The surface that this nanobody covers on ferrous iron transport protein A, from Flavobacteriales, runs from a methionine-bearing helix across an exposed strand edge to a patch of phenylalanine and proline, with charged residues around the rim. All structures here are models, and whether a mutation raises or lowers binding is a computed prediction that no experiment has checked.

The target sequence is: MTTLLDLEIEKKAIILEVLPSPLSAKMAEMGIIEGEELSLTFKAPFGDPIAIEMNGSLLSLRKNEASLVKIQLI

The starting nanobody is: EVQLQASGGGFVQPGGSLRLSCAASGYPVSDLYIGWFRQAPGKEREFVSAITPGPGGRTYYADSVKGRFTISRDNSKNTVYLQMNSLRAEDTATYYCAPIIPLWDDRYDELRGYWGQGTQVTVSS

Predicted structure:
């Protein structure tokens, strides 16, 4: 299963699914929903945090948050 | 009003140096990851460097700038700096500083998506 943790820097992806969690509502509020495009801009050592760009906004996610986001490379 | 303002760009010869400044207003600059990014004409914006929040500062660099650029923070001036040494023509770009805000951190929502106008760095002989 390919998740946001697997995305390489400067690569783009489309969100396939956001796995259910206590964070799902916050993720949806921030636009992390099926069908949206994102790119990875920064990854700290050990993959935590990462920074993605989505609709012109920079968001950082912890490793456990990023693992909830299934993606398809584009 | 809460802002980040990049400045310090200019024209410089290959091998030269510049220091960029990223001044924060309305919040302590140490509260957030602050990143430097750059965009050359016709290219996508790319990550350059970042410094962690907190009283200390762990630093991160894109491979293309390691050993040449240094990010630092001066909390007394509420400013993050990017010292650029051994500049090359490929470093020519508009440089932006931007906060990298955690998903769960609502304190700084008004800074999300803030890029400003940036500062132009041109490296040419």
């Amino acid at each position: 299963m390919t998740t946001l943790l697997d995305l390489e820097i400067e690569k783009k992806a489309i969100i396939l699914e956001v796995l259910p969690s206590p964070l799902s509502a916050k993720m949806a509020e921030m636009g992390i929903i099926e069908g949206e495009e994102l790119s990875l801009t920064f990854k700290a050592p050990f993959g935590d945090p990462i920074a993605i760009e989505m609709n012109g906004s920079l968001l950082s996610l912890r490793k456990n948050e990023a693992s909830l986001v299934k993606i398809q490379l584009i | 009003e809460v802002q980040l303002q990049a400045s310090g760009g200019g024209f410089v010869q290959p091998g030269g140096s510049l220091r960029l400044s990223c001044a924060a207003s309305g919040y302590p600059v140490s509260d957030l990851y602050i990143g430097w990014f750059r965009q050359a004409p016709g290219k996508e914006r790319e990550f350059v460097s970042a410094i962690t929040p907190g009283p200390g500062g762990r630093t991160y660099y894109a491979d293309s700038v390691k050993g040449r650029f240094t990010i630092s923070r001066d909390n007394s001036k509420n400013t993050v700096y990017l010292q650029m040494n051994s500049l090359r023509a490929e470093d020519t770009a508009t440089y932006y500083c931007a906060p990298i805000i955690p998903l769960w951190d609502d304190r700084y929502d008004e800074l999300r998506g803030y890029w400003g106008q940036g500062t132009q760095v041109t490296v040419s002989s």

Residues are numbered sequentially along each chain, without an antibody numbering scheme. At the outset, the binder's CDR3 loop lies against the target's helix and pairs its backbone with target Ser60, while framework side chains cover the target's Thr41, Phe42 and Leu58. Each design is made from the best one so far, called the template, and compared with it.

What happens when the binder's leucine 103 goes to lysine and tryptophan 104 to tyrosine? Leu103 rests on the target's Lys26, Met27 and Met30 and shares a backbone hydrogen bond with its Ser60, while Trp104 only grazes target Arg62 and Glu65. Predicted binding is far weaker, and no reliable docked structure emerges. A charge among the methionines is a plausible cause, though this design cannot separate the two mutations.

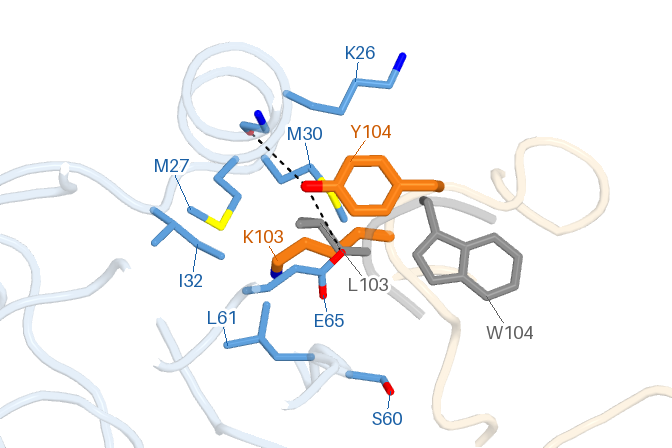
Leucine 103 to lysine and tryptophan 104 to tyrosine near target Lys26, Met27, Met30 and Glu65, with old side chains gray, new ones orange and target residues blue. Only one of the repeated predictions is pictured each time, with dashes for its possible hydrogen bonds; the text goes by what most predictions agree on, which may be fewer bonds.

How does leucine 103 to asparagine fare, alone at that same methionine-lined site? It scores far below the template, again without a dependable binding position. Asparagine is close to leucine in size but polar, which suggests that the site needs a hydrophobic occupant.

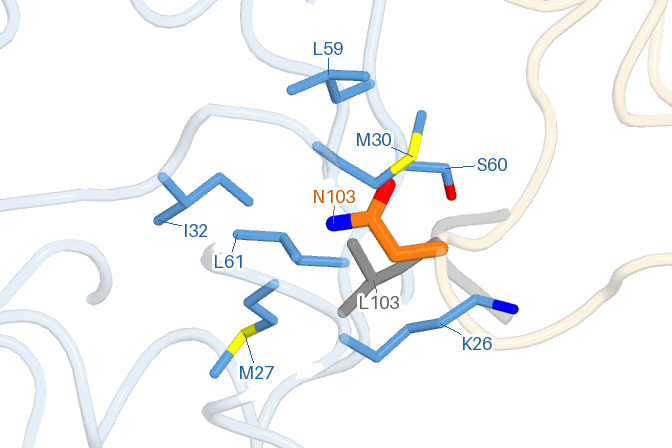
Leucine 103 to asparagine, with target Lys26, Met27, Met30 and Ser60.

What about isoleucine 101 to valine together with tyrosine 108 to tryptophan? The backbone of binder Ile101 hydrogen-bonds to target Ser60, and Tyr108 makes no lasting contact. Predicted affinity is higher, and this design becomes the template. Val101 pairs with the backbone of both Leu58 and Ser60 of the target, and Trp108 lies on its Met30, Ser57 and Leu59. Binder Asp105 gains a backbone hydrogen bond to target Lys26, while binder Tyr33 shifts from Phe42 and Pro49 to Ser60 and a salt bridge to target Lys12 disappears. Extra strand pairing and newly buried hydrophobic surface could both contribute.

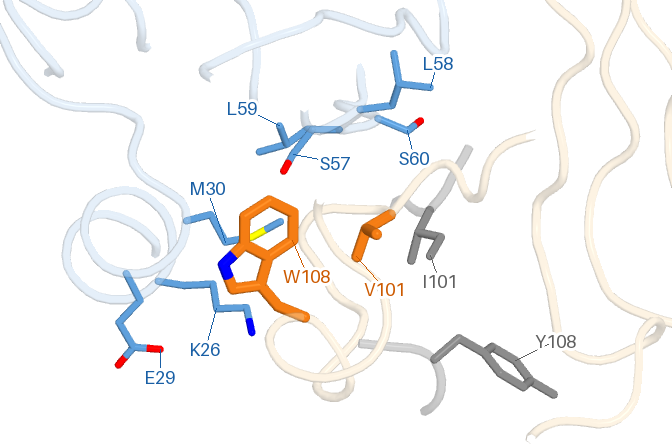
Isoleucine 101 to valine and tyrosine 108 to tryptophan, with target Met30, Ser57, Leu58, Leu59 and Ser60.

What comes of proline 102 to serine, at a binder position that only brushes the target's Met30 and Ser60? The modelled interaction gets weaker. Serine touches them just as lightly, and although binder Trp104 now reaches target Leu23 and Glu65, the bond from Asp105 to target Lys26 is lost. Proline restricts the backbone, so it may be holding the loop in shape.

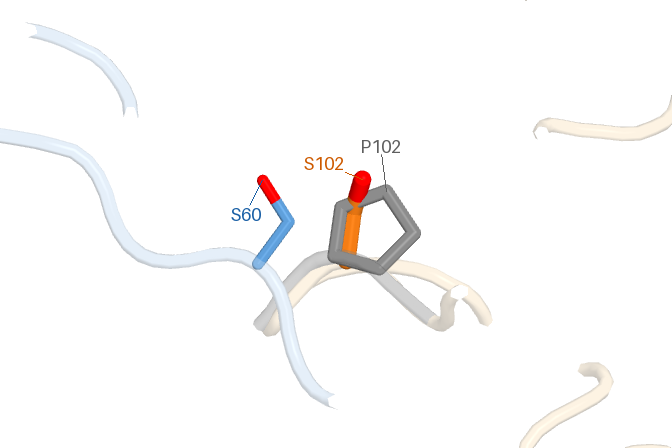
Proline 102 to serine, beside target Ser60.

Suppose leucine 103 goes to glycine and tryptophan 108 to phenylalanine: what then? In the template, Leu103 touches the target's Met27, Met30 and Glu65, and Trp108 covers its Met30, Ser57 and Leu59. Predicted affinity is much lower, and the binder finds no convincing placement. Both mutations take hydrophobic bulk away from target Met30, and their shares in the loss are unknown.

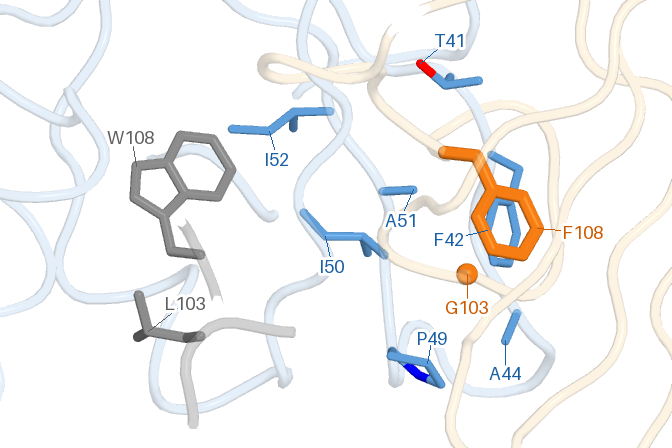
Leucine 103 to glycine and tryptophan 108 to phenylalanine, with the variant laid onto the earlier pose and target Thr41, Phe42, Pro49 and Ala51 drawn.

How does the complex respond to proline 53 to serine, a CDR2 position with no steady hold on the target? Predicted binding is essentially unchanged, so the template stays. Serine makes no regular contact either, and an added touch between binder Leu103 and target Leu23 brings no evident benefit.

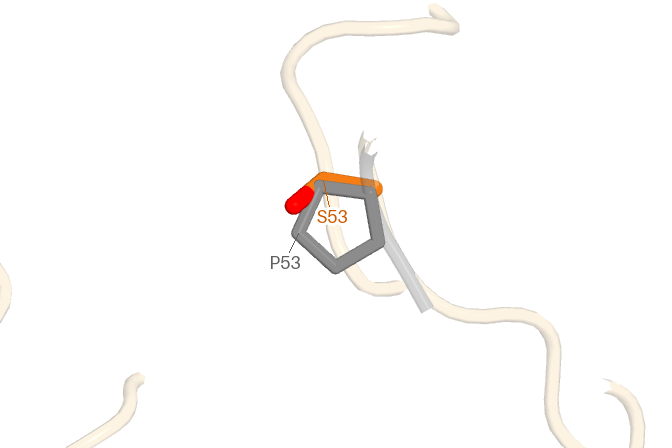
Proline 53 to serine, with no target residue near enough to draw.

What follows from isoleucine 100 to alanine along with arginine 112 to lysine? Binder Ile100 sits on the target's Leu58 and Ser60, whereas Arg112 just skims its Ser57. This design scores far below the template and yields no trustworthy complex. Removing most of a packed hydrophobic side chain seems the likelier cause, but the lysine cannot be ruled out.

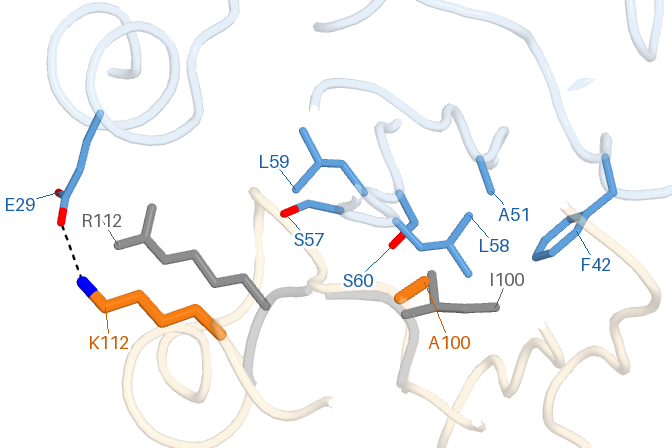
Isoleucine 100 to alanine and arginine 112 to lysine, with target Ala51, Ser57, Leu58 and Ser60.

What if tryptophan 108 goes back to tyrosine, replacing the ring system that lies on target Met30, Ser57 and Leu59? Predicted affinity is lower. Tyr108 fails to keep those contacts, and the binder's backbone bonds to target Leu58 and Lys26 go too, although the original contacts with Phe42, Pro49 and Lys12 return. Since Val101 is still present, this isolates a contribution from tryptophan, whose larger ring probably spans a patch that tyrosine cannot.

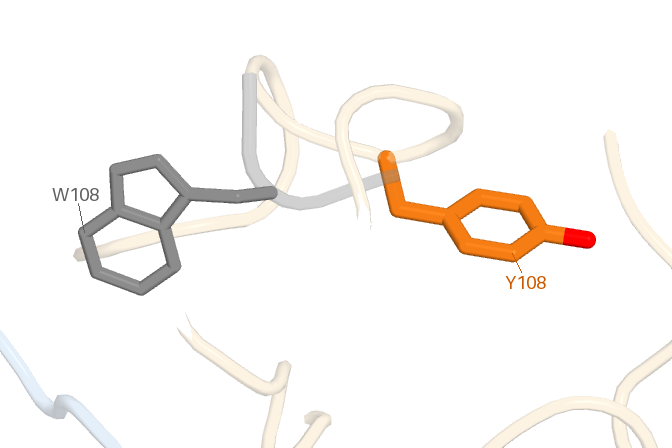
Tryptophan 108 to tyrosine, with the old binder laid onto the new pose and no target residue close enough to draw.

Where does valine 101 to leucine lead, given that this binder residue pairs its backbone with target Leu58 and Ser60? The modelled interaction gets much weaker. Leucine keeps both bonds and touches target Leu59, but binder Trp108 loses Ser57 and binder Trp115 loses its hydrogen bond to the target's Gly56 backbone. The longer side chain may displace its neighbours, and it lacks the branching next to the backbone that suits valine and isoleucine to a strand.

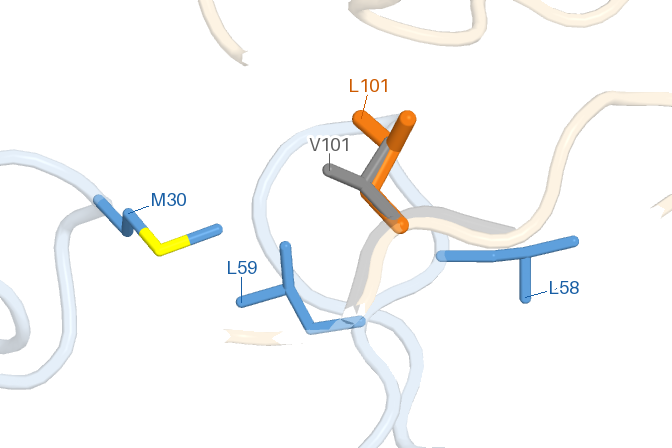
Valine 101 to leucine, with target Met30, Leu58 and Leu59.

How does leucine 103 to phenylalanine play out against the target's Met27, Met30 and Glu65? Predicted binding is weaker. The ring keeps those partners and the Ser60 backbone bond, and adds target Leu23 and Lys26. Salt bridges form to target Lys12 and Lys26, though binder Asp105 loses its bond. Hydrophobic character seems enough to preserve the docking, but a flat ring may fit less well than leucine despite touching more.

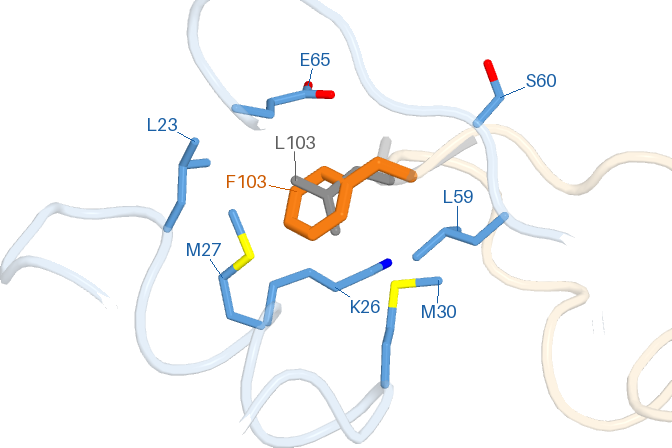
Leucine 103 to phenylalanine, with target Leu23, Lys26, Met27, Met30 and Glu65.

What is the effect of valine 101 to tryptophan with proline 102 to threonine? The valine pairs with target Leu58 and Ser60, and the proline lightly touches target Met30 and Ser60. Predicted affinity falls far below the template's. Trp101 keeps the pairing and Thr102 stays in slight contact, but binder Leu103 and Asp105 lose their backbone bonds and Trp108 leaves target Leu59. Bulk at one position, lost rigidity at the other, or both may distort the loop.

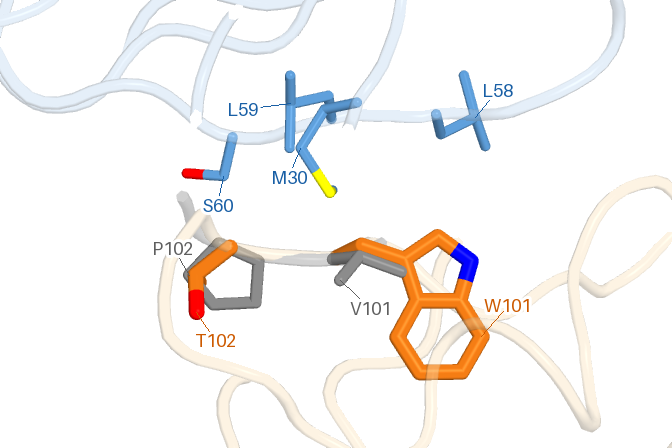
Valine 101 to tryptophan and proline 102 to threonine, with target Met30, Leu58, Leu59 and Ser60.

And what of tryptophan 104 to tyrosine by itself, where the template has no persistent target contact? The design scores above the template and replaces it. Tyr104 makes no steady contact either, so the contacts do not explain the gain. The result does point to lysine 103 as the likely problem when those two mutations came together.

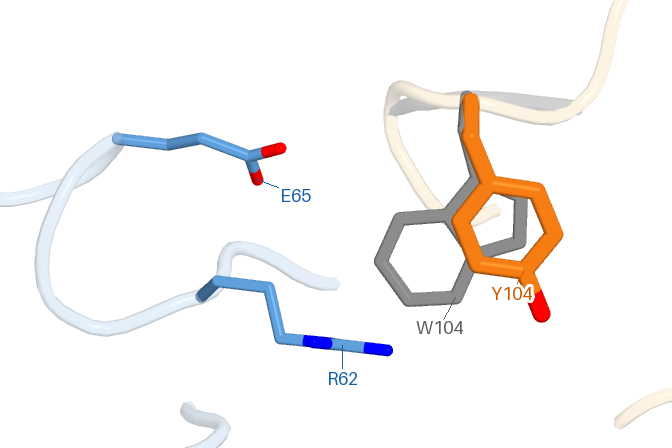
Tryptophan 104 to tyrosine, with target Arg62 and Glu65.

What does aspartate 109 to glutamate do, with the binder's negative charge sitting close to target Glu29? Predicted affinity stays about level, and the template is retained. Glutamate is longer but carries the same charge near the same neighbour, so any repulsion presumably remains.

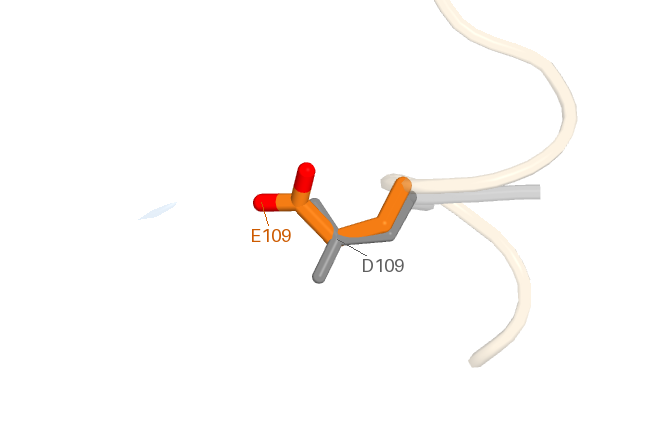
Aspartate 109 to glutamate, with no target residue within drawing range.

How is binding affected by proline 102 to phenylalanine, at that glancing contact with target Met30 and Ser60? It is predicted to be far weaker. Phe102 does settle against Ser60, but the contacts offer no clear reason for the loss. As with serine, giving up proline's constraint may matter, here perhaps compounded by bulk.

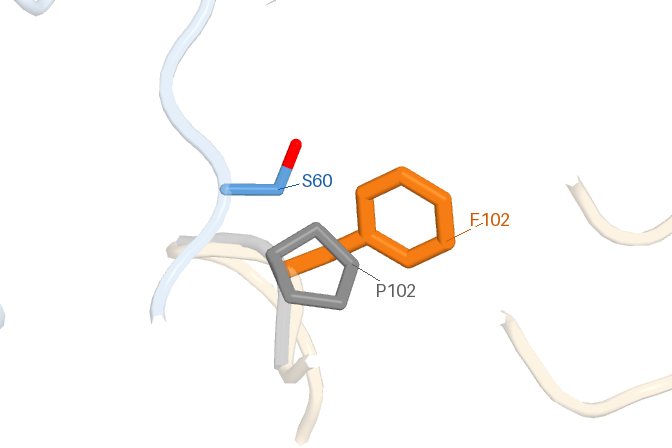
Proline 102 to phenylalanine, next to target Ser60.

What does valine 101 to leucine give with Tyr104 in place, now that the valine also rests on target Met30 while pairing with Leu58 and Ser60? It again scores far below the template. The pairing survives, but the Met30 contact goes, as does the bond from binder Asp105 to target Lys26. A similar loss in two backgrounds suggests a tight shape requirement.

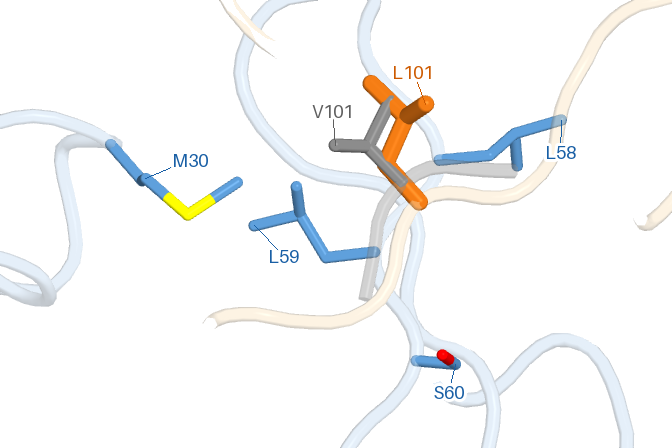
Valine 101 to leucine, with target Met30, Leu58, Leu59 and Ser60.

What happens in CDR1 with tyrosine 33 to phenylalanine, where the binder's ring lies against target Ser60? The modelled interaction gets stronger, and this design is the new template. Phe33 keeps Ser60 and also meets target Phe42. Without the hydroxyl, the ring can probably sit against this nonpolar neighbour with no polar group to bury.

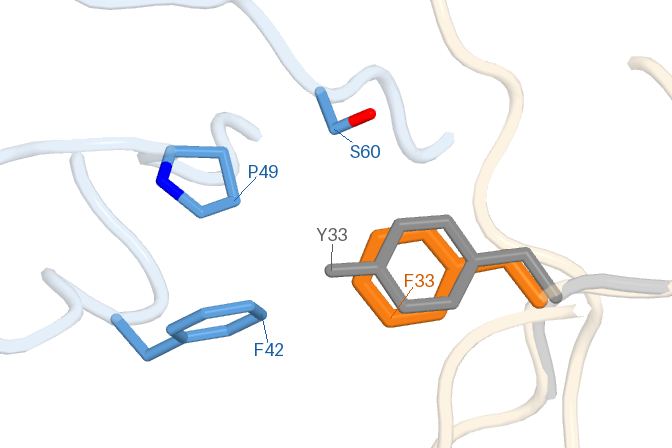
Tyrosine 33 to phenylalanine, with target Phe42, Pro49 and Ser60.

How does isoleucine 100 to arginine turn out, at a side chain nestled against the target's Leu58, Leu59 and Ser60? Predicted binding is much weaker, with no credible docking. A long, charged side chain is probably hard to accommodate on these leucines, which agrees with the earlier suggestion that this position needs its hydrophobic packing.

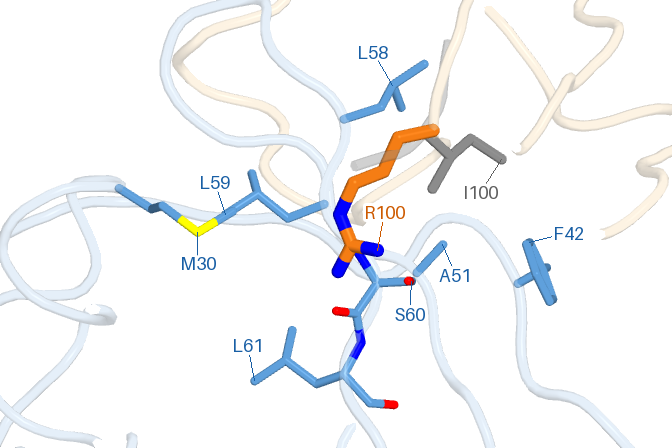
Isoleucine 100 to arginine, with the variant laid onto the earlier pose and target Ala51, Leu58, Leu59 and Ser60 drawn.

What results from valine 101 to tryptophan alone, at the residue that touches target Met30 and pairs with Leu58 and Ser60? Predicted affinity is far lower. The pairing holds, but the Met30 contact is gone, and binder Ile100, Asp105 and Trp108 lose target Leu59, Lys26 and Ser57 respectively. Tryptophan is thus damaging even with Pro102 intact, probably because it crowds the loop.

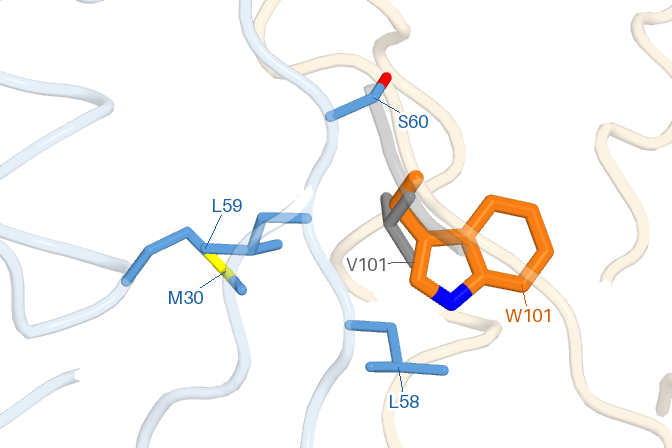
Valine 101 to tryptophan, with target Met30, Leu58, Leu59 and Ser60.

What about phenylalanine 33 to isoleucine, where the binder's ring touches both Phe42 and Ser60 of the target? The modelled interaction gets far weaker. Ile33 misses Phe42 and hardly reaches Ser60. Binder Ile100 picks up target Ala51, but Val101 loses Met30 and Asp105 loses Lys26. Hydrophobicity alone appears insufficient here without an aromatic ring's reach.

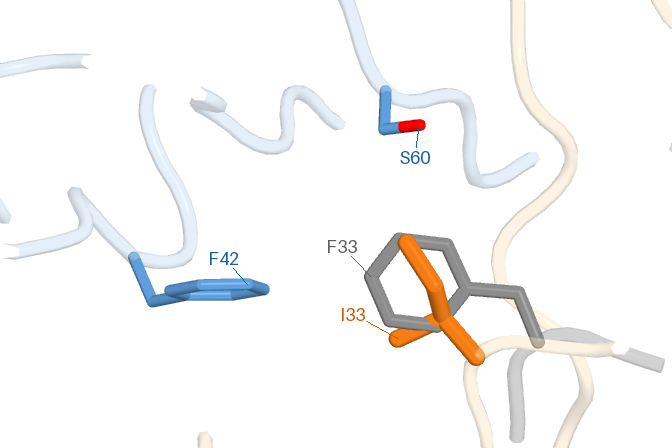
Phenylalanine 33 to isoleucine, with target Phe42 and Ser60.

The best design overall carries tyrosine 33 to phenylalanine, isoleucine 101 to valine, tryptophan 104 to tyrosine and tyrosine 108 to tryptophan. It scores far above the starting nanobody, and its interface is predicted with confidence.

Its sequence is: EVQLQASGGGFVQPGGSLRLSCAASGYPVSDLFIGWFRQAPGKEREFVSAITPGPGGRTYYADSVKGRFTISRDNSKNTVYLQMNSLRAEDTATYYCAPIVPLYDDRWDELRGYWGQGTQVTVSS

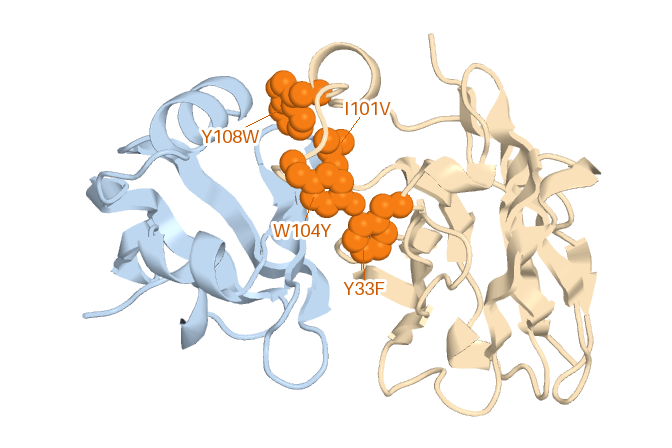
The whole final complex, with the target pale blue, the binder pale orange and the side chains that differ from the start as orange spheres.

For this target, the predictions favor a CDR3 that pairs its backbone with target Leu58 and Ser60 and surrounds that strand with well-fitted hydrophobic side chains. On the binder, that means isoleucine at 100 against the target's leucines, a compact valine at 101, proline at 102, leucine at 103 against Met27 and Met30, and tryptophan at 108 across Glu29, Met30, Ser57 and Leu59. They also favor phenylalanine at 33 against target Phe42 and, for reasons the contacts leave open, tyrosine at 104.

The binder's framework completes the modelled interface, although these positions were not varied. Phe37, Phe47, Tyr60 and Trp115 cover the target's Thr41, Phe42, Pro45 and Leu58, while Glu44 and Arg45 form salt bridges with target Lys12 and Glu53. Binder positions 53 and 109 tolerate the one substitution tried at each.

The predictions argue against charged or polar residues at 100 and 103, leucine or tryptophan at 101, replacing the proline at 102, a smaller ring at 108 and an aliphatic side chain at 33. Throughout, they favor a side chain that fits and preserves its neighbours' contacts over one that simply touches more of the target.